# Shaping a minibinder against LpoB

The starting design is a helical minibinder of 94 residues, set against penicillin-binding protein activator LpoB from Desulfuromonadales. The target sequence may represent just one domain.

Target: MNNVIRIMLILALLCSGCAQTGHHYTDPAIGLGYIKKIAILPLENFTARKGIEERSRELLTTRILGHGLYEVVEKGELHRFLRDEIRSSEKELIDQRIAKRMAREFNIDAYIAGSVDEYTEVRNGSYTYPEIAISLRMVDIKTGNIIWKASHNANGYSTAGRLLGLSAEDTNSVLFRLIDNLLATLSES

Starting design: DEFEFLESLFTFYRKKNKGETYLFKRLFRLYKRYLKAPKKKQKKIEEIIKKYKGEADFYIFILKKSDDESVLWEFARLLLKMFKEFEEVLDENQ

Here is the predicted structure of the unmutated complex.
Amino acid sequence: MNNVIRIMLILALLCSGCAQTGHHYTDPAIGLGYIKKIAILPLENFTARKGIEERSRELLTTRILGHGLYEVVEKGELHRFLRDEIRSSEKELIDQRIAKRMAREFNIDAYIAGSVDEYTEVRNGSYTYPEIAISLRMVDIKTGNIIWKASHNANGYSTAGRLLGLSAEDTNSVLFRLIDNLLATLSES
Amino acid sequence: DEFEFLESLFTFYRKKNKGETYLFKRLFRLYKRYLKAPKKKQKKIEEIIKKYKGEADFYIFILKKSDDESVLWEFARLLLKMFKEFEEVLDENQ
């Protein structure tokens, strides 16, 4: 196998894709205005950075409440429910039986689930900056259908910051911006 | 080989997910690290790819006949699990 040729093919795929910062999906036949109360589930962590998923979920909750988007199930109550349900089941993920019990317990219209898909400290010479990617979905509790989905990435790179010797945007600031970008795709639906 | 499989996976995912995503960037960075890694780590990564091949082929089979968002979501999760295992191998005692 010629690794140089393989690298060139991968580079061509990256170049032909055009730079987009994210994607979202909303069910075009159904608006989201009927959603009043949600649960925000623990996020999966597909990165090597421990704790980033907890920080992301906390900020997501804060931003949803700050924008007044939805009523959110109290975190401690949801945590106790999920811990009890997960211990009685063999898997860490929410299945339809657990979703039905959650709906009855908390009277929710939907839940948000998702994951942190990347956290990398990208090195560009002596300049290091965070790159973070998050995927979220909202699932209608009654139908089990995904009614909203968004995936975005953001990074702390600044050309001016690198050239002037300033620090990159920090992880929390990048994460704040990333989460607001994700939530913007819910607006006016 | 295992990397031909990865290339086909990402070509297929890109068609279904409408364009470039951060997953391609992450794969590219992981592949570069793989090429520079010791042979022992390279073999571990190749075994990880083999581990996921059967399940990935199953999702591809379904997705060729369906645009089900739940199945596409599960396929993305499979890819992300595989990348996490790659990074864990590559990050060992650097």

Binder helices 1 and 2 lie along the target's largely hydrophobic N-terminal helix. Helices 2 and 4 also meet a face of strands and loops, where binder Tyr22 hydrogen-bonds to target Asp117 and Ser135, binder Trp73 rests near target Arg137 and Lys149, and binder Leu80 touches target Phe46.

All structures and binding effects described here are computed, not measured. Each step is compared with the current lead, the best design so far. Residues belong to the binder unless marked as the target's.

## 1. Positions 7 and 31

Q: What happens with aspartate in place of Glu7 and arginine in place of Tyr31?

A: Predicted affinity falls, so the starting design stays. Glu7 forms a salt bridge with target Arg6, and Tyr31 lies against target Arg6, Ile7 and Ile10. A shorter acid and a new positive charge may suit that patch poorly, but the variant cannot be placed reliably enough to tell.

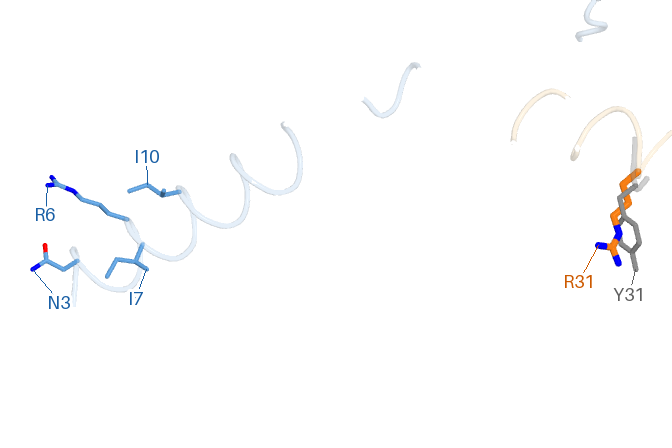
Arginine in place of Tyr31 near target Arg6, Ile7 and Ile10, with the old side chain gray, the new one orange and target residues blue. Here and below, any dashes link polar atoms that lie close in one sampled model; only those that persist from model to model count as bonds in the text.

## 2. Positions 11 and 69

Q: What about leucine in place of Thr11 and glutamine in place of Glu69?

A: The pair is expected to enhance affinity and becomes the current lead. Gln69 trades a salt bridge with target Lys149 for a hydrogen bond and adds contact with target Tyr25 and Ile146, where a neutral amide may sit more easily. Thr11 only grazes the target, and Leu11 finds no lasting partner. Neither change can claim sole credit.

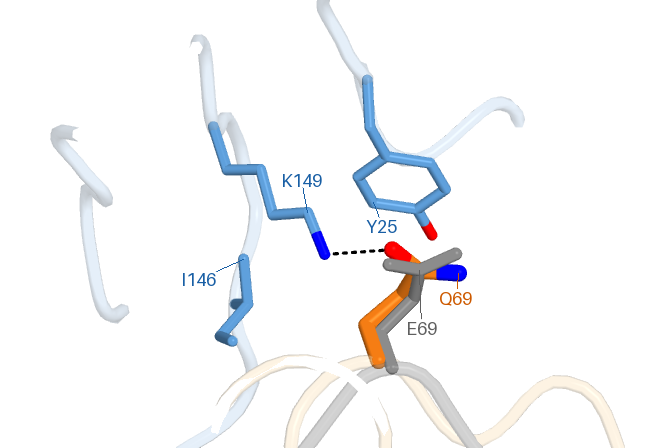
Glutamine in place of Glu69, with target Tyr25, Ile146 and Lys149.

## 3. Positions 4 and 69

Q: How do proline in place of Glu4 and tyrosine in place of Gln69 fare?

A: Predicted affinity falls sharply, and both are dropped. Glu4 has little contact to lose, but proline may disturb helix 1, while tyrosine may be too bulky for Gln69's spot beside target Lys149. With no dependable model of the complex, both ideas remain guesses.

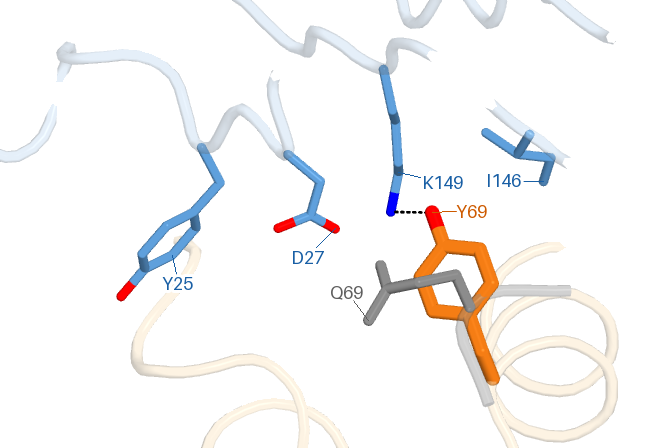
Tyrosine in place of Gln69, with target Tyr25, Ile146 and Lys149.

## 4. Position 25

Q: What does arginine in place of Lys25 do?

A: Predicted affinity rises, and Arg25 joins the lead. Both side chains form a salt bridge from helix 2 to target Glu131. Arginine's broad guanidinium group may engage the carboxylate better, though the contacts show no difference.

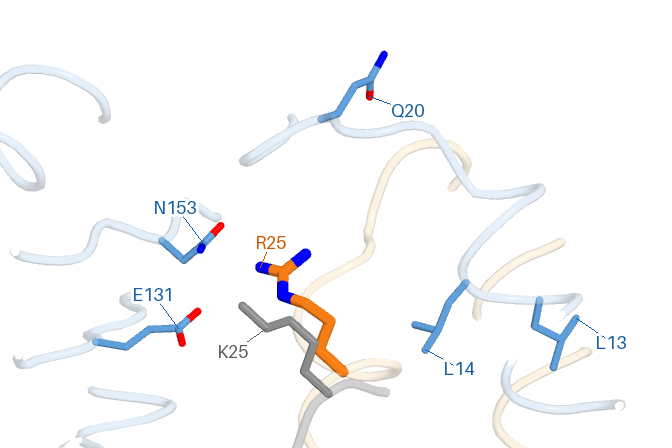
Arginine in place of Lys25, with target Glu131 and Asn153.

## 5. Positions 17, 28 and 76

Q: What comes of glutamate in place of Asn17, leucine in place of Phe28 and lysine in place of Ala76?

A: Together they are expected to enhance affinity greatly, and all carry forward. In the loop, Glu17 keeps the hydrogen bond to target His23 and adds a salt bridge with target Lys149. Lys76 reaches from helix 4 to hydrogen-bond with target Ser135 and Ser151, which alanine cannot do. Leu28 gives up phenylalanine's contacts with target Ile10, Leu11 and Leu14, so the polar additions are the likelier source of the gain.

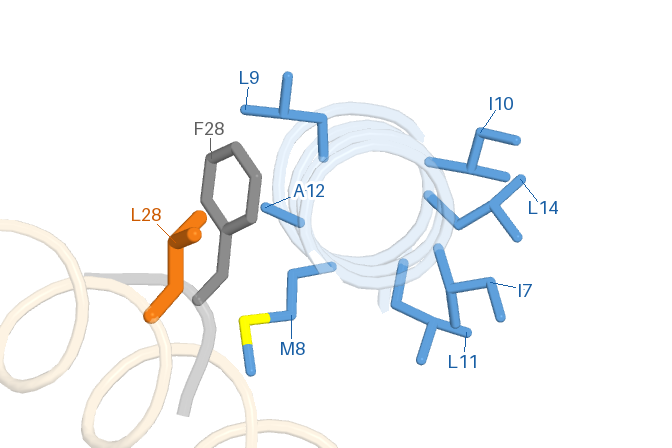
Leucine in place of Phe28, with target Ile10, Leu11 and Leu14.

## 6. Position 72

Q: What is the effect of phenylalanine in place of Leu72?

A: This is expected to reduce affinity, so Leu72 stays. Either residue only brushes target Lys149. Lys76 loses its hydrogen bond to target Ser151 while Glu20 gains one, and these shifts do not clearly explain the decline.

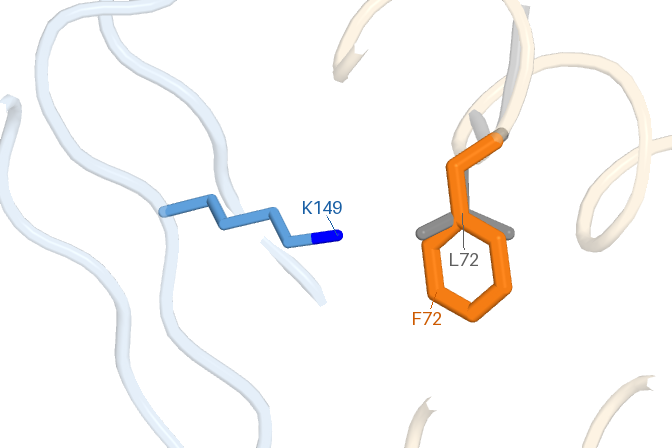
Phenylalanine in place of Leu72, with target Lys149.

## 7. Positions 18, 20 and 21

Q: What follows from proline in place of Lys18, threonine in place of Glu20 and glycine in place of Thr21?

A: Predicted affinity rises, making this the current lead. Where Lys18 skims the target, Pro18 makes a backbone hydrogen bond to target His23. Positions 20 and 21 still make little or no contact, and Lys76 loses its bond to target Ser151. Together the changes may shape the loop into helix 2 more favorably.

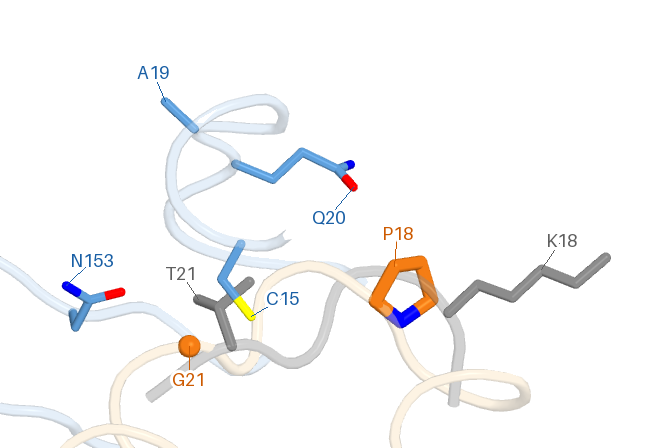
Proline in place of Lys18 and glycine in place of Thr21, with target Cys15, Ala19 and Gln20.

## 8. Positions 22, 24 and 76

Q: What about histidine in place of Tyr22, valine in place of Phe24 and histidine in place of Lys76?

A: Predicted affinity holds level, and the lead stands. His22 bonds to target Asn153 instead of Asp117 and Ser151. Val24 meets target Leu13 and Leu14 instead of Met8, Leu11, Ala12 and Cys15. His76 offers target Asp117 a hydrogen bond where lysine has a salt bridge. New helix 1 contacts with target Arg6 may offset any losses.

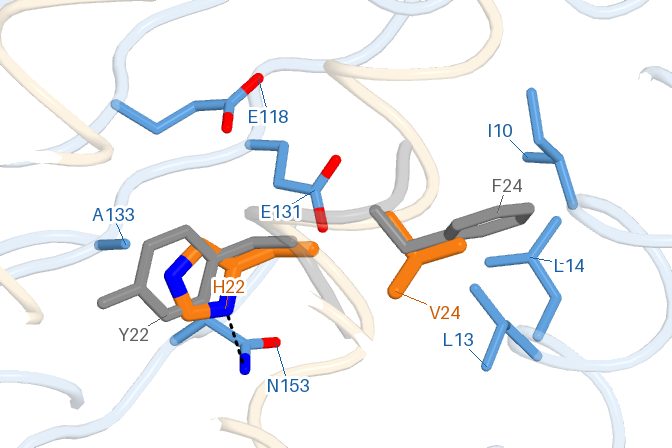
Histidine in place of Tyr22 and valine in place of Phe24, with target Leu13, Leu14, Ala133 and Asn153.

## 9. Positions 28 and 35

Q: How does the design respond to valine in place of both Leu28 and Leu35?

A: No real shift in affinity is expected, and both leucines stay. Leu28 scarcely reaches target Met8, while Leu35 and the valines have no persistent partner, so trimming these helix 2 residues probably costs little.

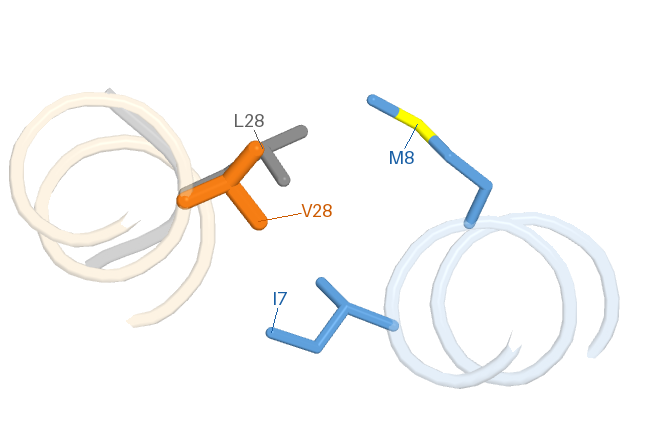
Valine in place of Leu28, with target Ile7 and Met8.

## 10. Positions 7, 11 and 61

Q: What happens with alanine in place of Glu7, glutamate in place of Leu11 and lysine in place of Phe61?

A: Predicted affinity is about the same, so none is kept. Ala7 retains contact with target Ile7 but loses target Leu11, which binder position 11 touches as either leucine or glutamate. Position 61, in helix 3, stays off the interface.

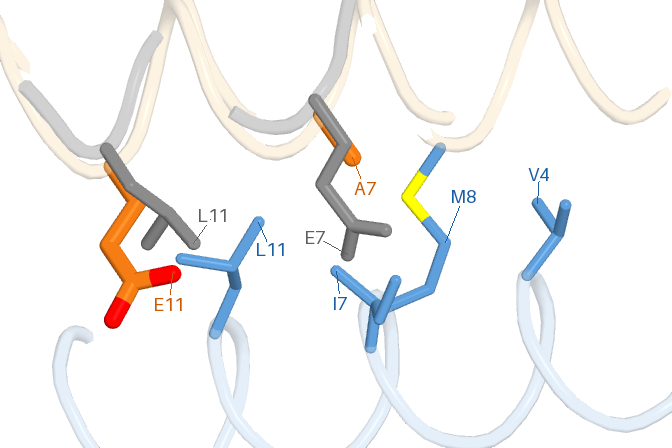
Alanine in place of Glu7 and glutamate in place of Leu11, with target Ile7 and Leu11.

## 11. Positions 7 and 22

Q: And alanine in place of Glu7 with phenylalanine in place of Tyr22?

A: The lead stays, with predicted affinity essentially unchanged. Ala7 again touches only target Ile7. Phe22 lacks tyrosine's hydrogen bonds but still covers target Asp117, Ala133 and Asn153 and adds target Glu118, suggesting that the ring matters more than the hydroxyl.

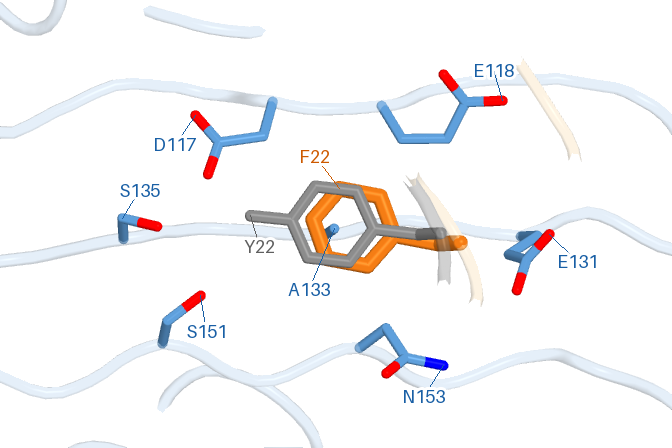
Phenylalanine in place of Tyr22, with target Asp117, Ala133, Ser151 and Asn153.

## 12. Position 11

Q: What does valine in place of Leu11 do?

A: It leaves predicted affinity steady and is not adopted. Its contact moves from target Leu11 to target Leu13, one hydrophobic partner for another, which fits a permissive position.

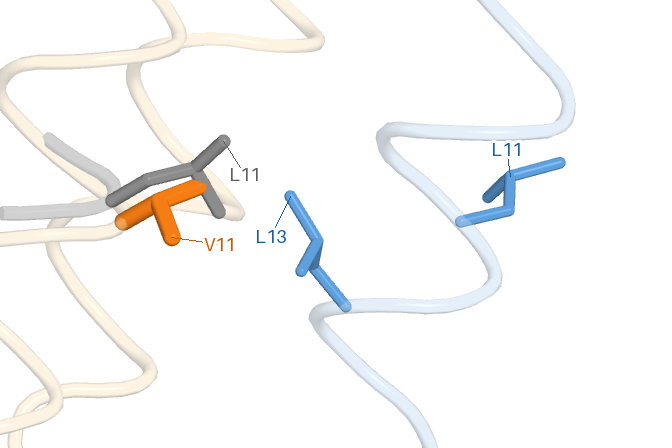
Valine in place of binder Leu11, with target Leu11 and Leu13.

## 13. Positions 4, 17 and 22

Q: How do tyrosine in place of Glu4, threonine in place of Glu17 and leucine in place of Tyr22 fare?

A: They are expected to reduce affinity greatly and are discarded. Tyr4 loses touch with target Val4. Thr17 still meets target His23 but lacks both the hydrogen bond and the salt bridge to target Lys149. Leu22 leaves target Asp117, Ala133 and Ser151, touching target Glu131 and Asn153. The lost charge and lost ring are both plausible causes.

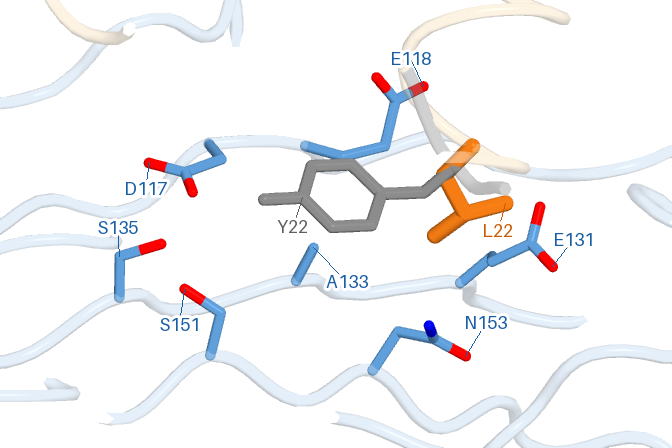
Leucine in place of Tyr22, with target Asp117, Glu131, Ala133 and Asn153.

## 14. Positions 17, 22 and 69

Q: What comes of asparagine in place of Glu17, histidine in place of Tyr22 and valine in place of Gln69?

A: Predicted affinity falls steeply, leaving the lead intact. The variant's placement is too uncertain to read contacts. Since His22 is tolerated in step 8, suspicion falls on removing Glu17 and Gln69, which both engage target Lys149.

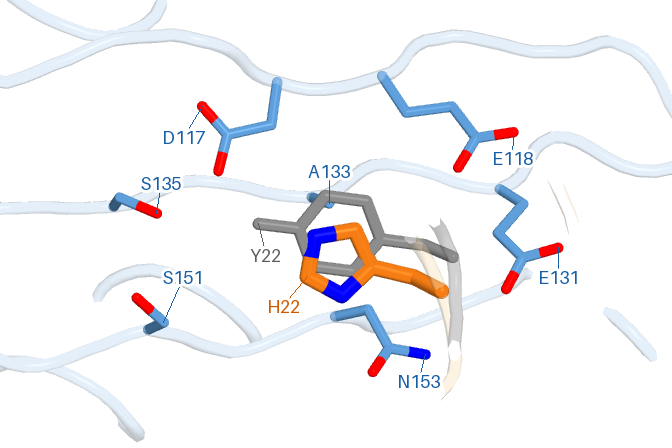
Histidine in place of Tyr22, with target Asp117, Ser151 and Asn153.

## 15. Positions 24, 81 and 84

Q: What about tyrosine in place of Phe24, proline in place of Lys81 and isoleucine in place of Lys84?

A: The set is expected to reduce affinity and is not kept. Tyr24 loses phenylalanine's hydrophobic contacts with the target helix. Pro81 and Ile84 still touch target Phe46, and Ile84 adds target Thr47, but Lys84's hydrogen bond to the backbone of target Asn45 disappears. Proline may also strain helix 4, so the cause is unresolved.

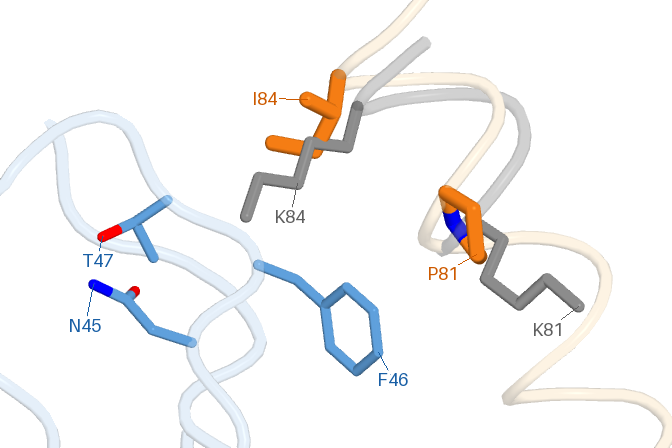
Isoleucine in place of Lys84 and proline in place of Lys81, with target Asn45, Phe46 and Thr47.

## 16. Position 7

Q: What does alanine in place of Glu7 do alone?

A: Predicted affinity hardly moves, and Glu7 stays. Alanine keeps contact with target Ile7 and loses target Leu11, while Phe3 and Glu4 gain contacts nearby. The glutamate appears dispensable in this lead.

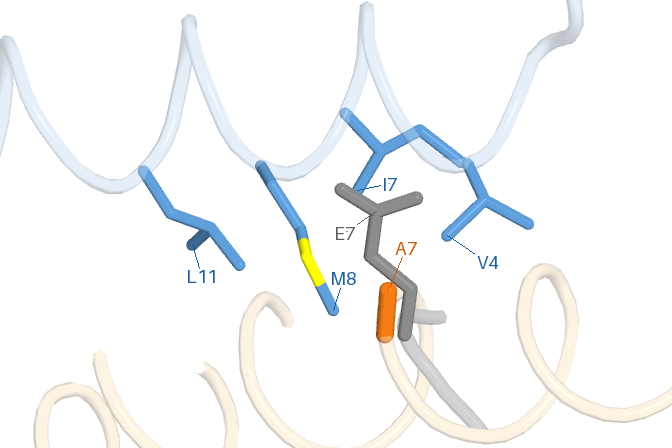
Alanine in place of Glu7, with target Ile7 and Leu11.

## 17. Positions 7, 22 and 80

Q: What follows from methionine in place of Glu7, phenylalanine in place of Tyr22 and glutamate in place of Leu80?

A: A large fall in affinity is predicted, and the lead remains. Met7 loses contact, Phe22 keeps its ring against the strands, and the binder shifts position. Glu80 still touches target Phe46 but brings a negative charge close to target Asp117. With Phe22 tolerated earlier, this repulsion is the likeliest cause, though it is not tested alone.

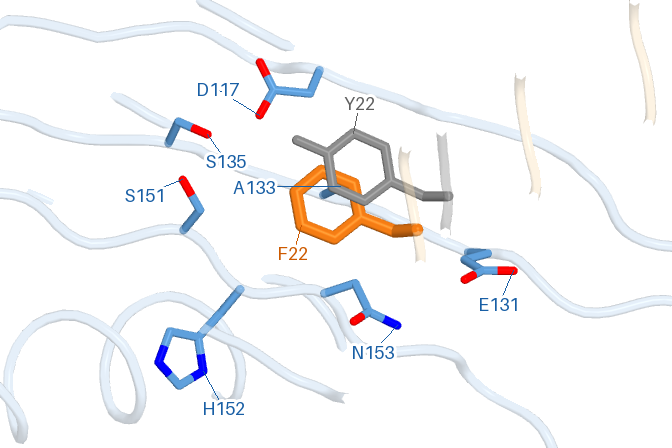
Phenylalanine in place of Tyr22, with target Asp117, Ala133, Ser151 and Asn153.

## 18. Positions 7, 28 and 76

Q: How do alanine in place of Glu7, phenylalanine in place of Leu28 and histidine in place of Lys76 fare?

A: Predicted affinity stays much the same, so none carries forward. Ala7 touches target Ile7, and Phe28, like leucine, just grazes target Met8. His76 replaces lysine's links to target Asp117 and Ser135 with a hydrogen bond to Asp117, which apparently suffices.

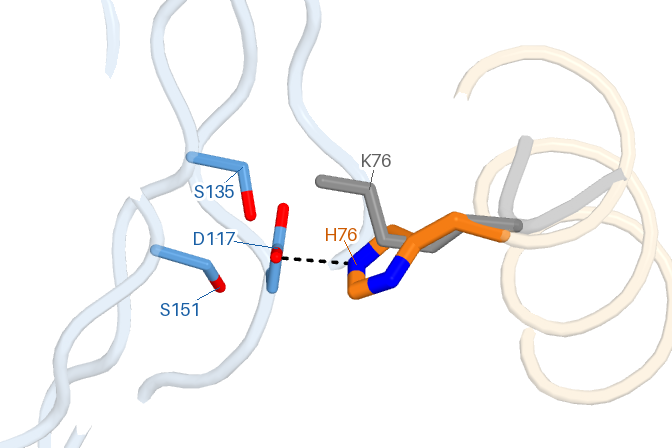
Histidine in place of Lys76, with target Asp117, Ser135 and Ser151.

## The final design and what LpoB wants

The best design comes from step 7 and includes the changes from steps 2, 4 and 5. Its predicted affinity is far above that of the start, and its interface is modelled with confidence.

Final design: DEFEFLESLFLFYRKKEPGTGYLFRRLLRLYKRYLKAPKKKQKKIEEIIKKYKGEADFYIFILKKSDDQSVLWEFKRLLLKMFKEFEEVLDENQ

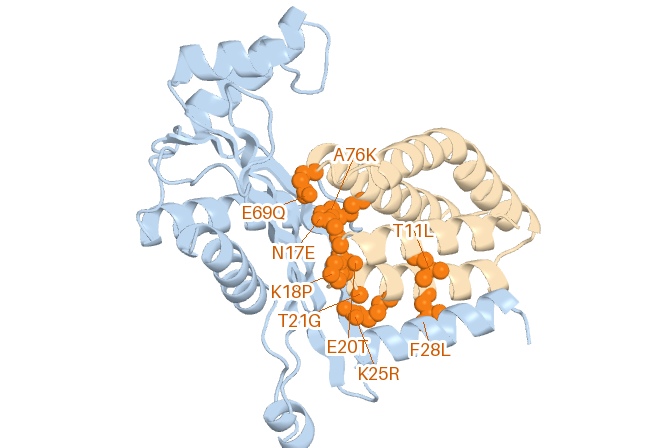
The whole final complex, with the target pale blue, the binder pale orange and side chains that differ from the start as orange spheres.

The predictions favor matching the charges on the target's strands: Arg25 for target Glu131, Arg26 and Arg29 for target Glu118, and a hydrogen-bond donor such as lysine or histidine at 76 for target Asp117. Target Lys149 is well served by Glu17 and Gln69, and target His23 by Glu17 and the backbone of Pro18.

They also favor an aromatic ring at 22, a nonpolar residue at 24 against the target helix, and Leu80 beside target Phe46. Trp73 on the strands and Arg77 at target Glu44 persist from the start, though neither is varied. Positions 7, 11, 28 and 35 tolerate some variation in the later designs.

The predictions argue against phenylalanine at 72 and, less directly because changes come together, against an acid at 80, leucine at 22, proline within helices 1 or 4, and removing the partners of target Lys149.